# Mutations in a minibinder against a CBS domain-containing protein

The target is a CBS domain-containing protein.

Target sequence: MEISSFLLPKDQVAYITSSISMREALEQLENHYYSAIPIIDDAGKYVGTLSEGDLLWKLKNTDGLSFANMNEVTVGTIQRHVHNESVEIHAQMEDMLTLAADQNFVPVVDDSGIFLGIIRRKDIIEYYTRNITD

Starting binder sequence: SSPYVRYLKRQIKKIAKALAEIKNGEVKLGPKAFEEYKDDVTAKGLLVMYLVKKHLKDKNNKNLSKKDRKELKKGKREIKDLVLAIAAQANQ

Co-folded model of the target and the binder:
């Protein structure tokens, strides 16, 4: 079983870029299934995740920042506290399972770090619970 | 037992206990937090099952006694049974 069998491709995944505003990121996270969303640079490379907790910390620890002026802060300037490590598309199943044990989704990249999509922990669990016979 | 075999035995014990608590309704969390915790523990169980299977299939593993092999197989089966029982409850 190759990890590509679990891939939810980029065109079916919500993601953001470092250049969007904090307000836009919050709006994306409000409609997102996970408490974190992938960040991609202008070259299409995966650079990390932005979490709801990161936004809360930014609000709590920045004097004068409120819901009213979030559009003045860019995602690239927000300190991130949670890191979802990625796997390459040709990585071994063990590598993918190791990350899925600690991350509710696993970003997938090609050999150059280009974002290809994600693997959802939920889909791994569903597959194995349907197909464990032994 | 080798250090890796002892590690696997510890992971089996820890994960089987957590899965049993989930199965038996002994985890007190709100619905959203419970689903996240359940998925977290289940994913760890799948990883341990995979690692045990891989270790048992290693033809060059000279440090794996017959007793350890039997114990790891039993532990893997226990985790499997718990994972399947939890999945069956979710489908009701």
């Amino acid at each position: 079983m190759e990890i590509s069998s679990f891939l939810l491709p980029k065109d079916q995944v919500a993601y953001i870029t470092s250049s969007i505003s904090m307000r836009e990121a919050l709006e994306q996270l409000e409609n997102h299934y996970y408490s974190a969303i992938p960040i991609i640079d202008d070259a299409g490379k995966y650079v990390g995740t932005l979490s709801e907790g990161d936004l809360l910390w930014k609000l709590k620890n920045t004097d004068g920042l409120s819901f009213a002026n979030m559009n003045e802060v860019t995602v690239g300037t927000i300190q991130r506290h949670v890191h979802n490590e990625s796997v390459e598309i040709h990585a071994q199943m063990e590598d993918m399972l190791t990350l899925a044990a600690d991350q509710n989704f696993v970003p997938v990249v090609d050999d150059s770090g280009i974002f290809l999509g994600i693997i959802r922990r939920k889909d791994i669990i569903e597959y194995y619970t349907r197909n464990i016979t032994d | 037992s080798s250090p890796y075999v002892r590690y696997l035995k510890r992971q089996i014990k820890k994960i089987a206990k957590a899965l049993a608590e989930i199965k038996n309704g002994e985890v007190k969390l709100g619905p959203k937090a419970f689903e996240e915790y359940k998925d977290d523990v289940t994913a760890k169980g799948l990883l341990v099952m995979y690692l045990v299977k891989k270790h048992l299939k290693d033809k060059n593993n000279k440090n794996l006694s017959k007793k350890d092999r039997k114990e790891l197989k039993k532990g893997k089966r226990e985790i499997k049974d718990l994972v399947l029982a939890i999945a069956a409850q979710a489908n009701q």

All structures and outcomes described here are computational predictions, and none has been measured.

## L46Q and L47S

Two leucines in the binder's second helix become polar. Leu46 rests against target Ile125 and Tyr128, and Leu47 against target Leu97 and Thr98. This mutant's predicted engagement with the target fades sharply. No reliable bound arrangement emerges, plausibly because glutamine and serine cover these largely nonpolar surfaces poorly, though the two effects cannot be separated.

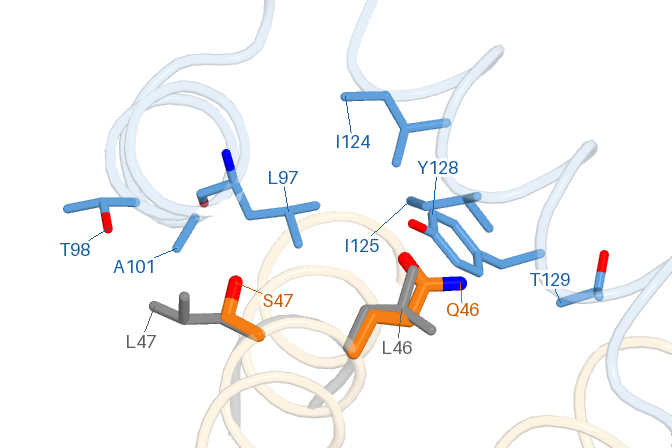
L46Q and L47S overlaid on the parent pose near target Leu97, Thr98, Ile125 and Tyr128, with old side chains gray, new ones orange and target residues blue. Only one of the repeated predictions is pictured each time, with dashes for its possible hydrogen bonds; the text follows the consensus of the predictions, so the two can differ.

## L46I

Binder Leu46, beside target Ile125 and Tyr128, becomes its isomer. What L46I does, basically, is boost predicted binding by a wide margin. Ile46 touches the same residues, so the contacts alone do not explain the gain; branching nearer the backbone may fit this hydrophobic surface more closely. This mutant becomes the parent sequence.

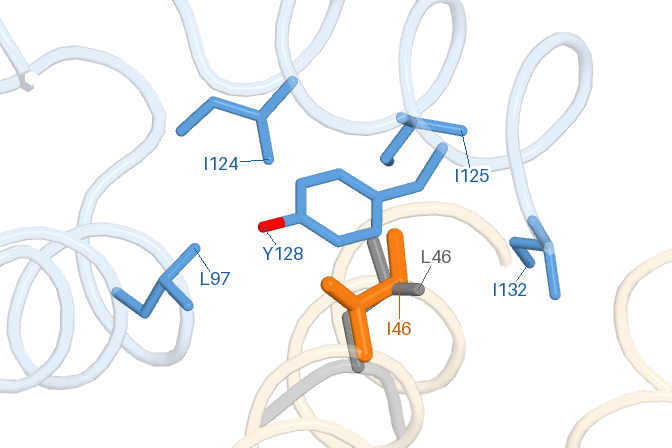
L46I among target Leu97, Ile125 and Tyr128.

## I46M and V83L

Binder Ile46 lies against target Ile125 and Tyr128, while Val83, in the binder's third helix, grazes target Thr129 and Ile132. The predicted consequence of lengthening both is greatly weakened binding. The binder cannot be placed with confidence. Either longer side chain might crowd the interface.

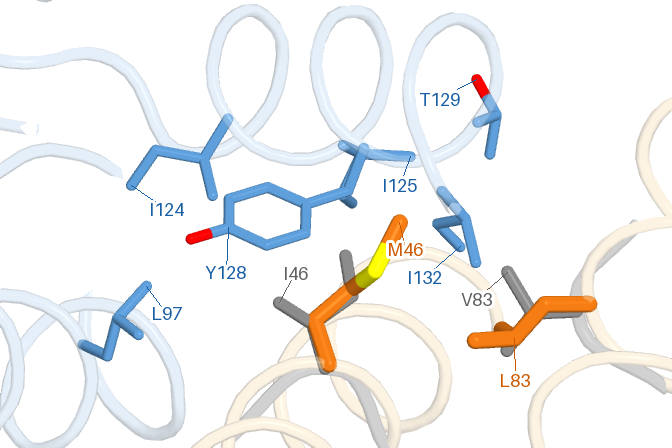
I46M and V83L overlaid on the parent pose near target Ile125, Tyr128, Thr129 and Ile132.

## E36Y and M49F

Two second-helix residues become aromatic: Glu36, which brushes target Arg121, and Met49, which just reaches target Ile132. Introducing the pair is expected to raise binding. Tyr36 only skims target Asn104, but Phe49 settles against Ile132, suggesting that a ring fills that space better.

Nearby, binder Lys53 gains a hydrogen bond to the backbone of target Thr133, and target Asp134 gains a salt bridge with binder Lys76 and contact with binder Lys80. Both mutations enter the parent sequence, although this mutant cannot divide the credit.

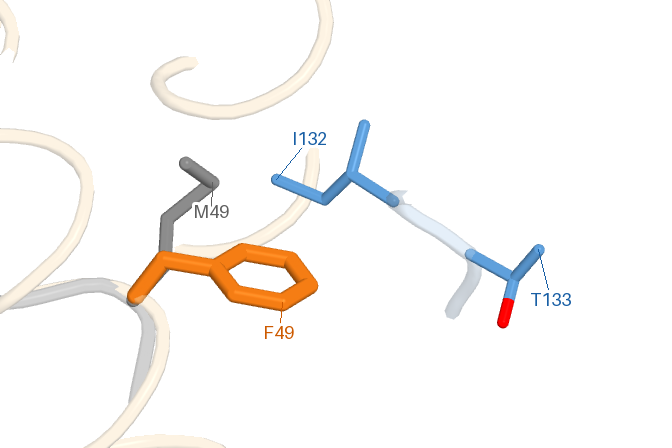
M49F beside target Ile132 and Thr133.

## Y50G

Tyr50, in the binder's second helix, lies across target Met93, Glu94 and Leu97. With glycine there, modelled engagement falls steeply. No dependable complex is found. Glycine removes the whole packing surface of the ring and tends to loosen helices, and both effects may contribute.

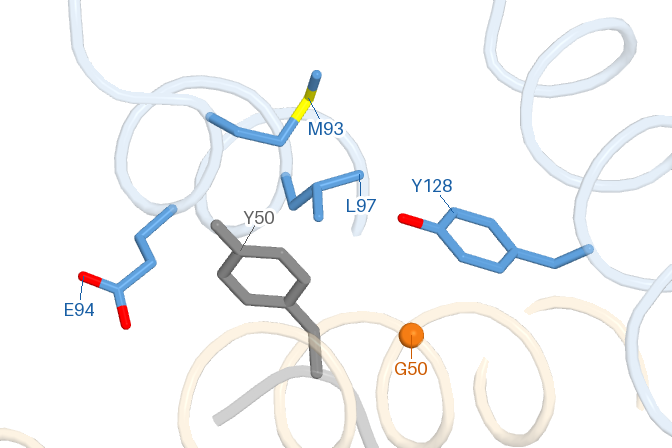
Y50G near target Met93, Glu94, Leu97 and Tyr128.

## K80M

Lys80, in the binder's third helix, contacts target Ile132 and forms a salt bridge with target Asp134. What K80M does is reduce computed binding severely. Met80 merely grazes target Tyr128. Binder Phe49 loses its contact with Ile132, and binder Lys44 and Lys53 lose their hydrogen bonds to the target backbone. Methionine offers similar length without the charge, which suggests that the salt bridge helps seat the wider interface.

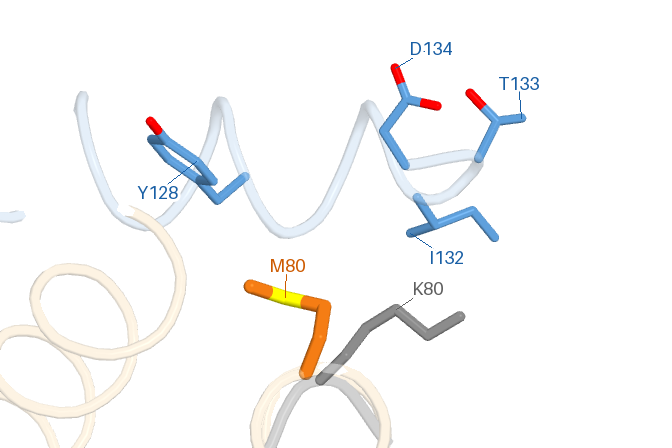
K80M near target Tyr128, Ile132 and Asp134.

## Y50L

Leucine replaces binder Tyr50 over target Met93, Glu94 and Leu97. The consequence is much weaker predicted binding, with no trustworthy placement of the binder. Since leucine is hydrophobic and favors helices, the position probably needs more than those properties, perhaps tyrosine's reach or flat ring.

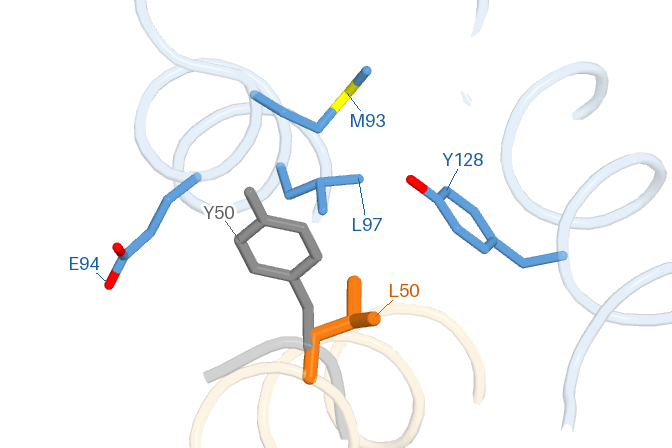
Y50L near target Met93, Glu94, Leu97 and Tyr128.

## D39T

Asp39, in the binder's second helix, sits against target Ile125. Introducing D39T is predicted to lower binding. Thr39 keeps that contact, but binder Lys44 loses its hydrogen bond to the backbone of target Ala101, possibly through a small shift in how the helix sits.

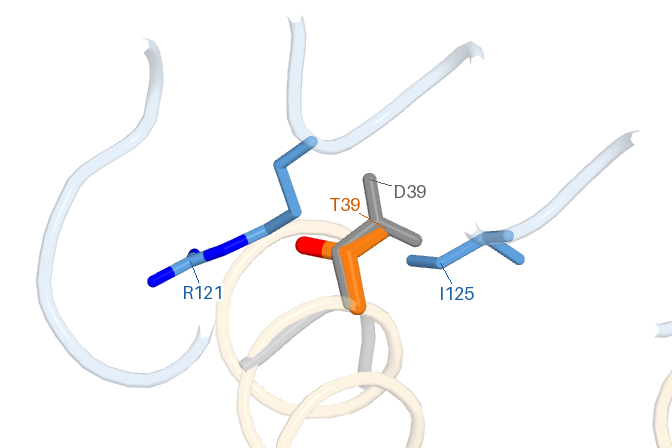
D39T beside target Arg121 and Ile125.

## L47V

Binder Leu47, which covers target Leu97 and Thr98, shortens to valine. The mutant's predicted engagement remains about steady. Val47 retains only Leu97, and binder Lys44 loses its hydrogen bond to target Ala101 and its salt bridge with target Asp102.

Other changes may compensate: binder Glu35 pairs with target Lys122, binder Tyr36 meets target Asn104, and binder Ala43 trades target Arg121 for Ala100. The parent sequence keeps Leu47.

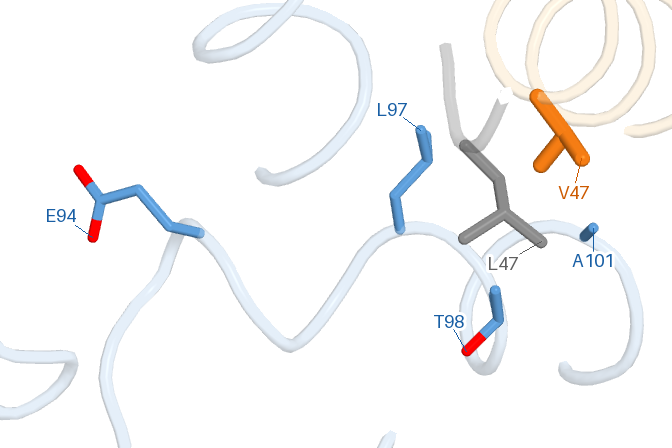
L47V near target Leu97, Thr98 and Ala101.

## I46D

Aspartate replaces binder Ile46 against target Ile125 and Tyr128. In essence, I46D cuts predicted binding drastically. No convincing bound structure results, probably because burying a carboxylate on this nonpolar patch strips away its water without supplying a partner charge.

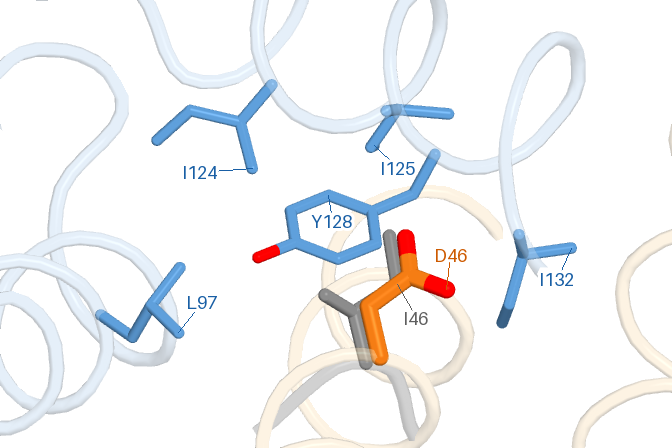
I46D overlaid on the parent pose near target Leu97, Ile125 and Tyr128.

## D39L

Binder Asp39, next to target Ile125, becomes hydrophobic leucine. The computed consequence is weakened binding. Like threonine, leucine still touches Ile125 while the hydrogen bond from binder Lys44 to target Ala101 disappears. Both mutations remove a negative charge near target Arg121, so aspartate may provide an attraction that its direct contacts do not reveal.

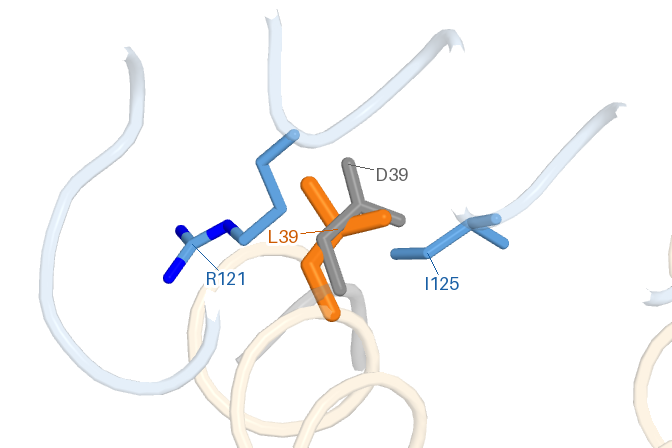
D39L beside target Arg121 and Ile125.

## K80W

Binder Lys80 reaches along target Ile132 to pair with target Asp134. Introducing tryptophan is expected to lower binding greatly. The binder's position becomes uncertain. The indole cannot replace the salt bridge, and its bulk may add a further penalty.

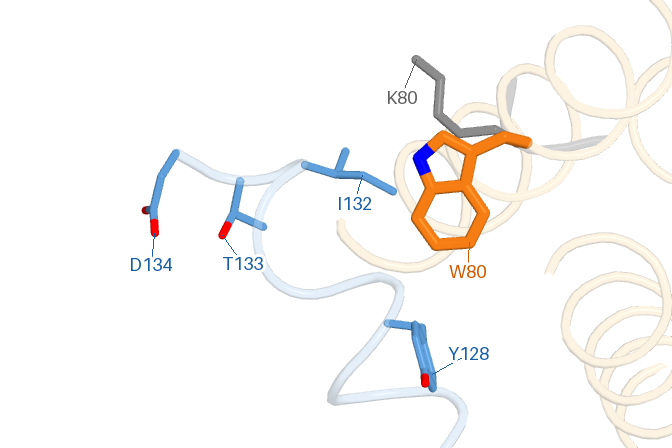
K80W near target Tyr128, Ile132 and Asp134.

## F49M

Binder Phe49, resting on target Ile132, reverts to methionine while binder Tyr36 stays. This mutant's modelled engagement fades. Met49 scarcely reaches Ile132, binder Lys53 loses its hydrogen bond to target Thr133, and binder Lys80 loses its packing against target Asp134. The reversion isolates a benefit from Phe49, whose ring appears to help hold the target's C-terminal end near these lysines.

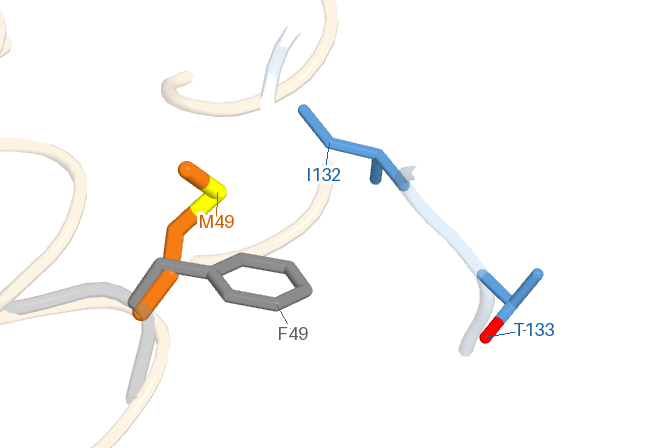
F49M beside target Ile132 and Thr133.

## V83N

Binder Val83 makes only glancing contact with target Thr129. What V83N does is reduce predicted binding sharply, leaving no credible docked arrangement. So light a contact does not explain the loss. Asparagine, polar and less suited to helices, may disturb the binder's own packing.

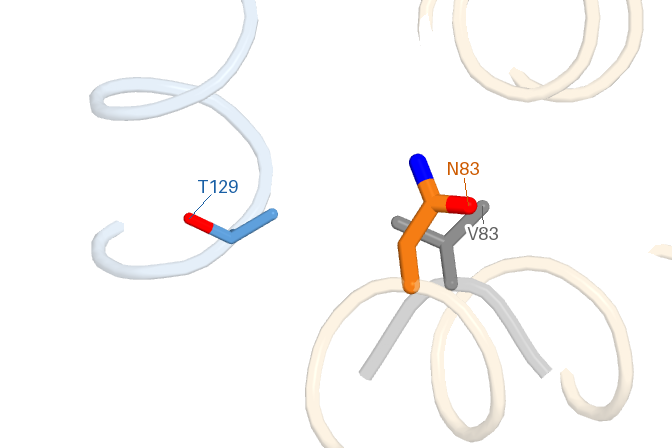
V83N beside target Thr129.

## L51R

Leu51, in the binder's second helix, leans on target Glu94. The predicted consequence of L51R is strengthened binding. Despite its opposite charge, Arg51 makes no lasting contact with Glu94, or with any other target residue.

Instead, binder Lys32 now lies against target Tyr33 and hydrogen bonds to its backbone, and binder Tyr36 closes onto target Asn104. Binder Lys44 loses its salt bridge with target Asp102, and binder Tyr50 leaves target Met93 and Glu94. The benefit seems indirect, perhaps a reseating of the helix. L51R joins the parent sequence.

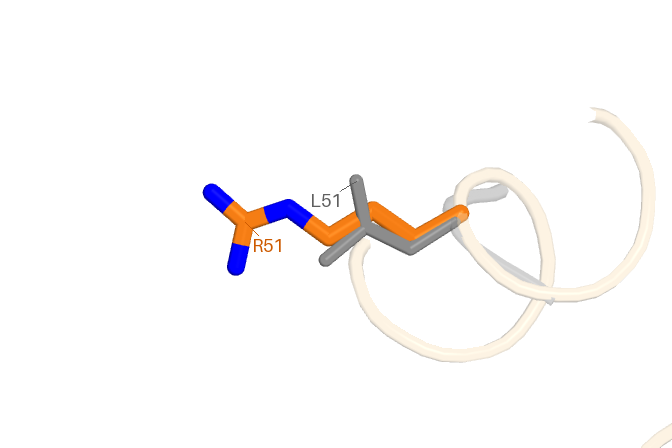
L51R with the old binder overlaid on the new pose and no target residue near enough to draw.

## Y36T and L47H

Binder Tyr36 contacts target Asn104, and binder Leu47 contacts target Leu97. Introducing threonine and histidine, respectively, lowers computed binding. Thr36 only brushes target Arg121, whereas His47 spreads across target Leu97, Thr98 and Ala101. The cost could come from losing the tyrosine, from placing a polar ring on a mostly nonpolar patch, or from both.

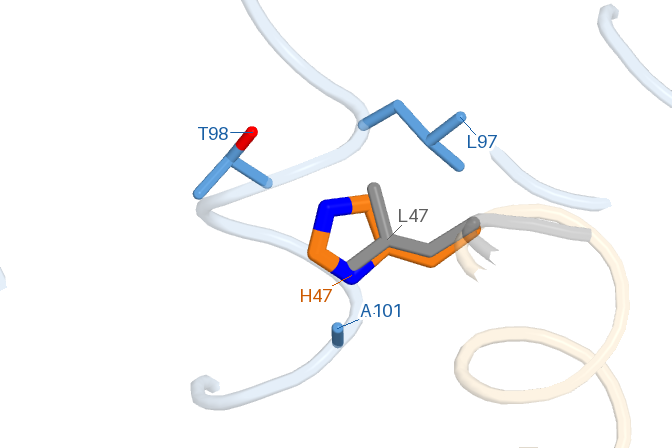
L47H near target Leu97, Thr98 and Ala101.

## K53R

Lys53, in the binder's second helix, hydrogen bonds to the backbone of target Thr133 and Asp134. With arginine there, predicted engagement stays roughly level. Arg53 bonds to both the backbone and side chain of Thr133 and still lies against Asp134, so either long, positive donor seems to serve. The parent sequence retains lysine.

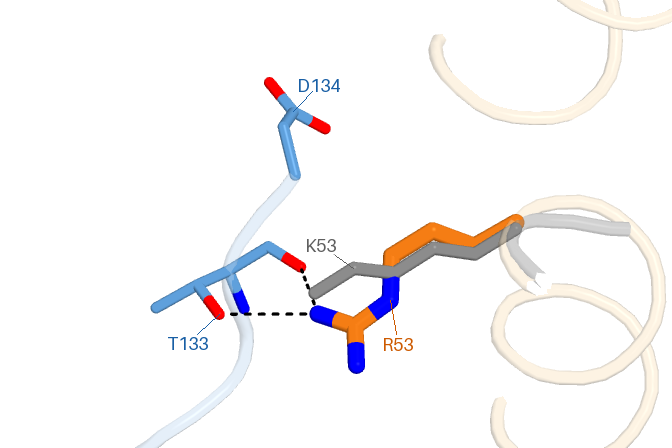
K53R beside target Thr133 and Asp134.

## K80N

Binder Lys80, the partner of target Ile132 and Asp134, becomes short, neutral asparagine. Basically, K80N reduces predicted binding heavily. Asn80 hydrogen bonds to target Tyr128, binder Phe49 also meets Tyr128, and binder Tyr50 regains target Met93 and Glu94. However, the salt bridge from position 80 is gone, binder Lys32 releases target Tyr33, and binder Ala43 leaves target Ala100. As with methionine and tryptophan, the missing charge is a likely cause.

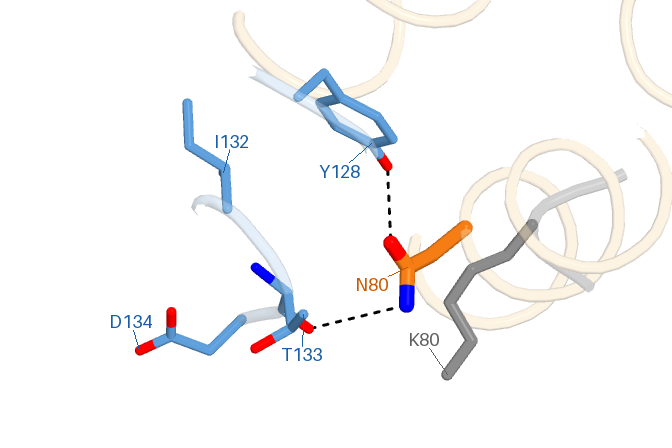
K80N near target Tyr128, Ile132 and Asp134.

## The design with E36Y, L46I, M49F and L51R

The best design carries these four mutations. Its interface is modelled with confidence, and its predicted binding is far better than that of the starting design.

Final binder sequence: SSPYVRYLKRQIKKIAKALAEIKNGEVKLGPKAFEYYKDDVTAKGILVFYRVKKHLKDKNNKNLSKKDRKELKKGKREIKDLVLAIAAQANQ

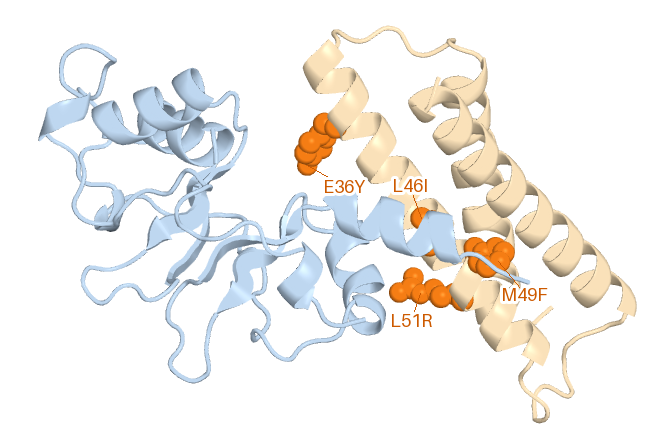
The whole final complex, with the target pale blue, the binder pale orange and side chains that differ from the start as orange spheres.

## What this target wants from a binder

The predictions favor a hydrophobic helix face against target Leu97, Ile125, Tyr128 and Ile132. On the binder, that means isoleucine at 46, phenylalanine at 49, tyrosine at 50 and leucine or valine at 47, supported by valine at 83.

Around that center, they favor positive side chains facing target Asp134: binder Lys80, lysine or arginine at 53, and Lys76, which is untested by mutation. Aspartate is preferred to threonine or leucine at binder position 39. Binder Arg51 appears to help indirectly, while the separate value of binder Tyr36 remains unresolved.

The predictions argue against aspartate at binder position 46, a smaller residue at 50, a neutral residue at 80 and asparagine at 83, where even a light target contact does not make the position free to change.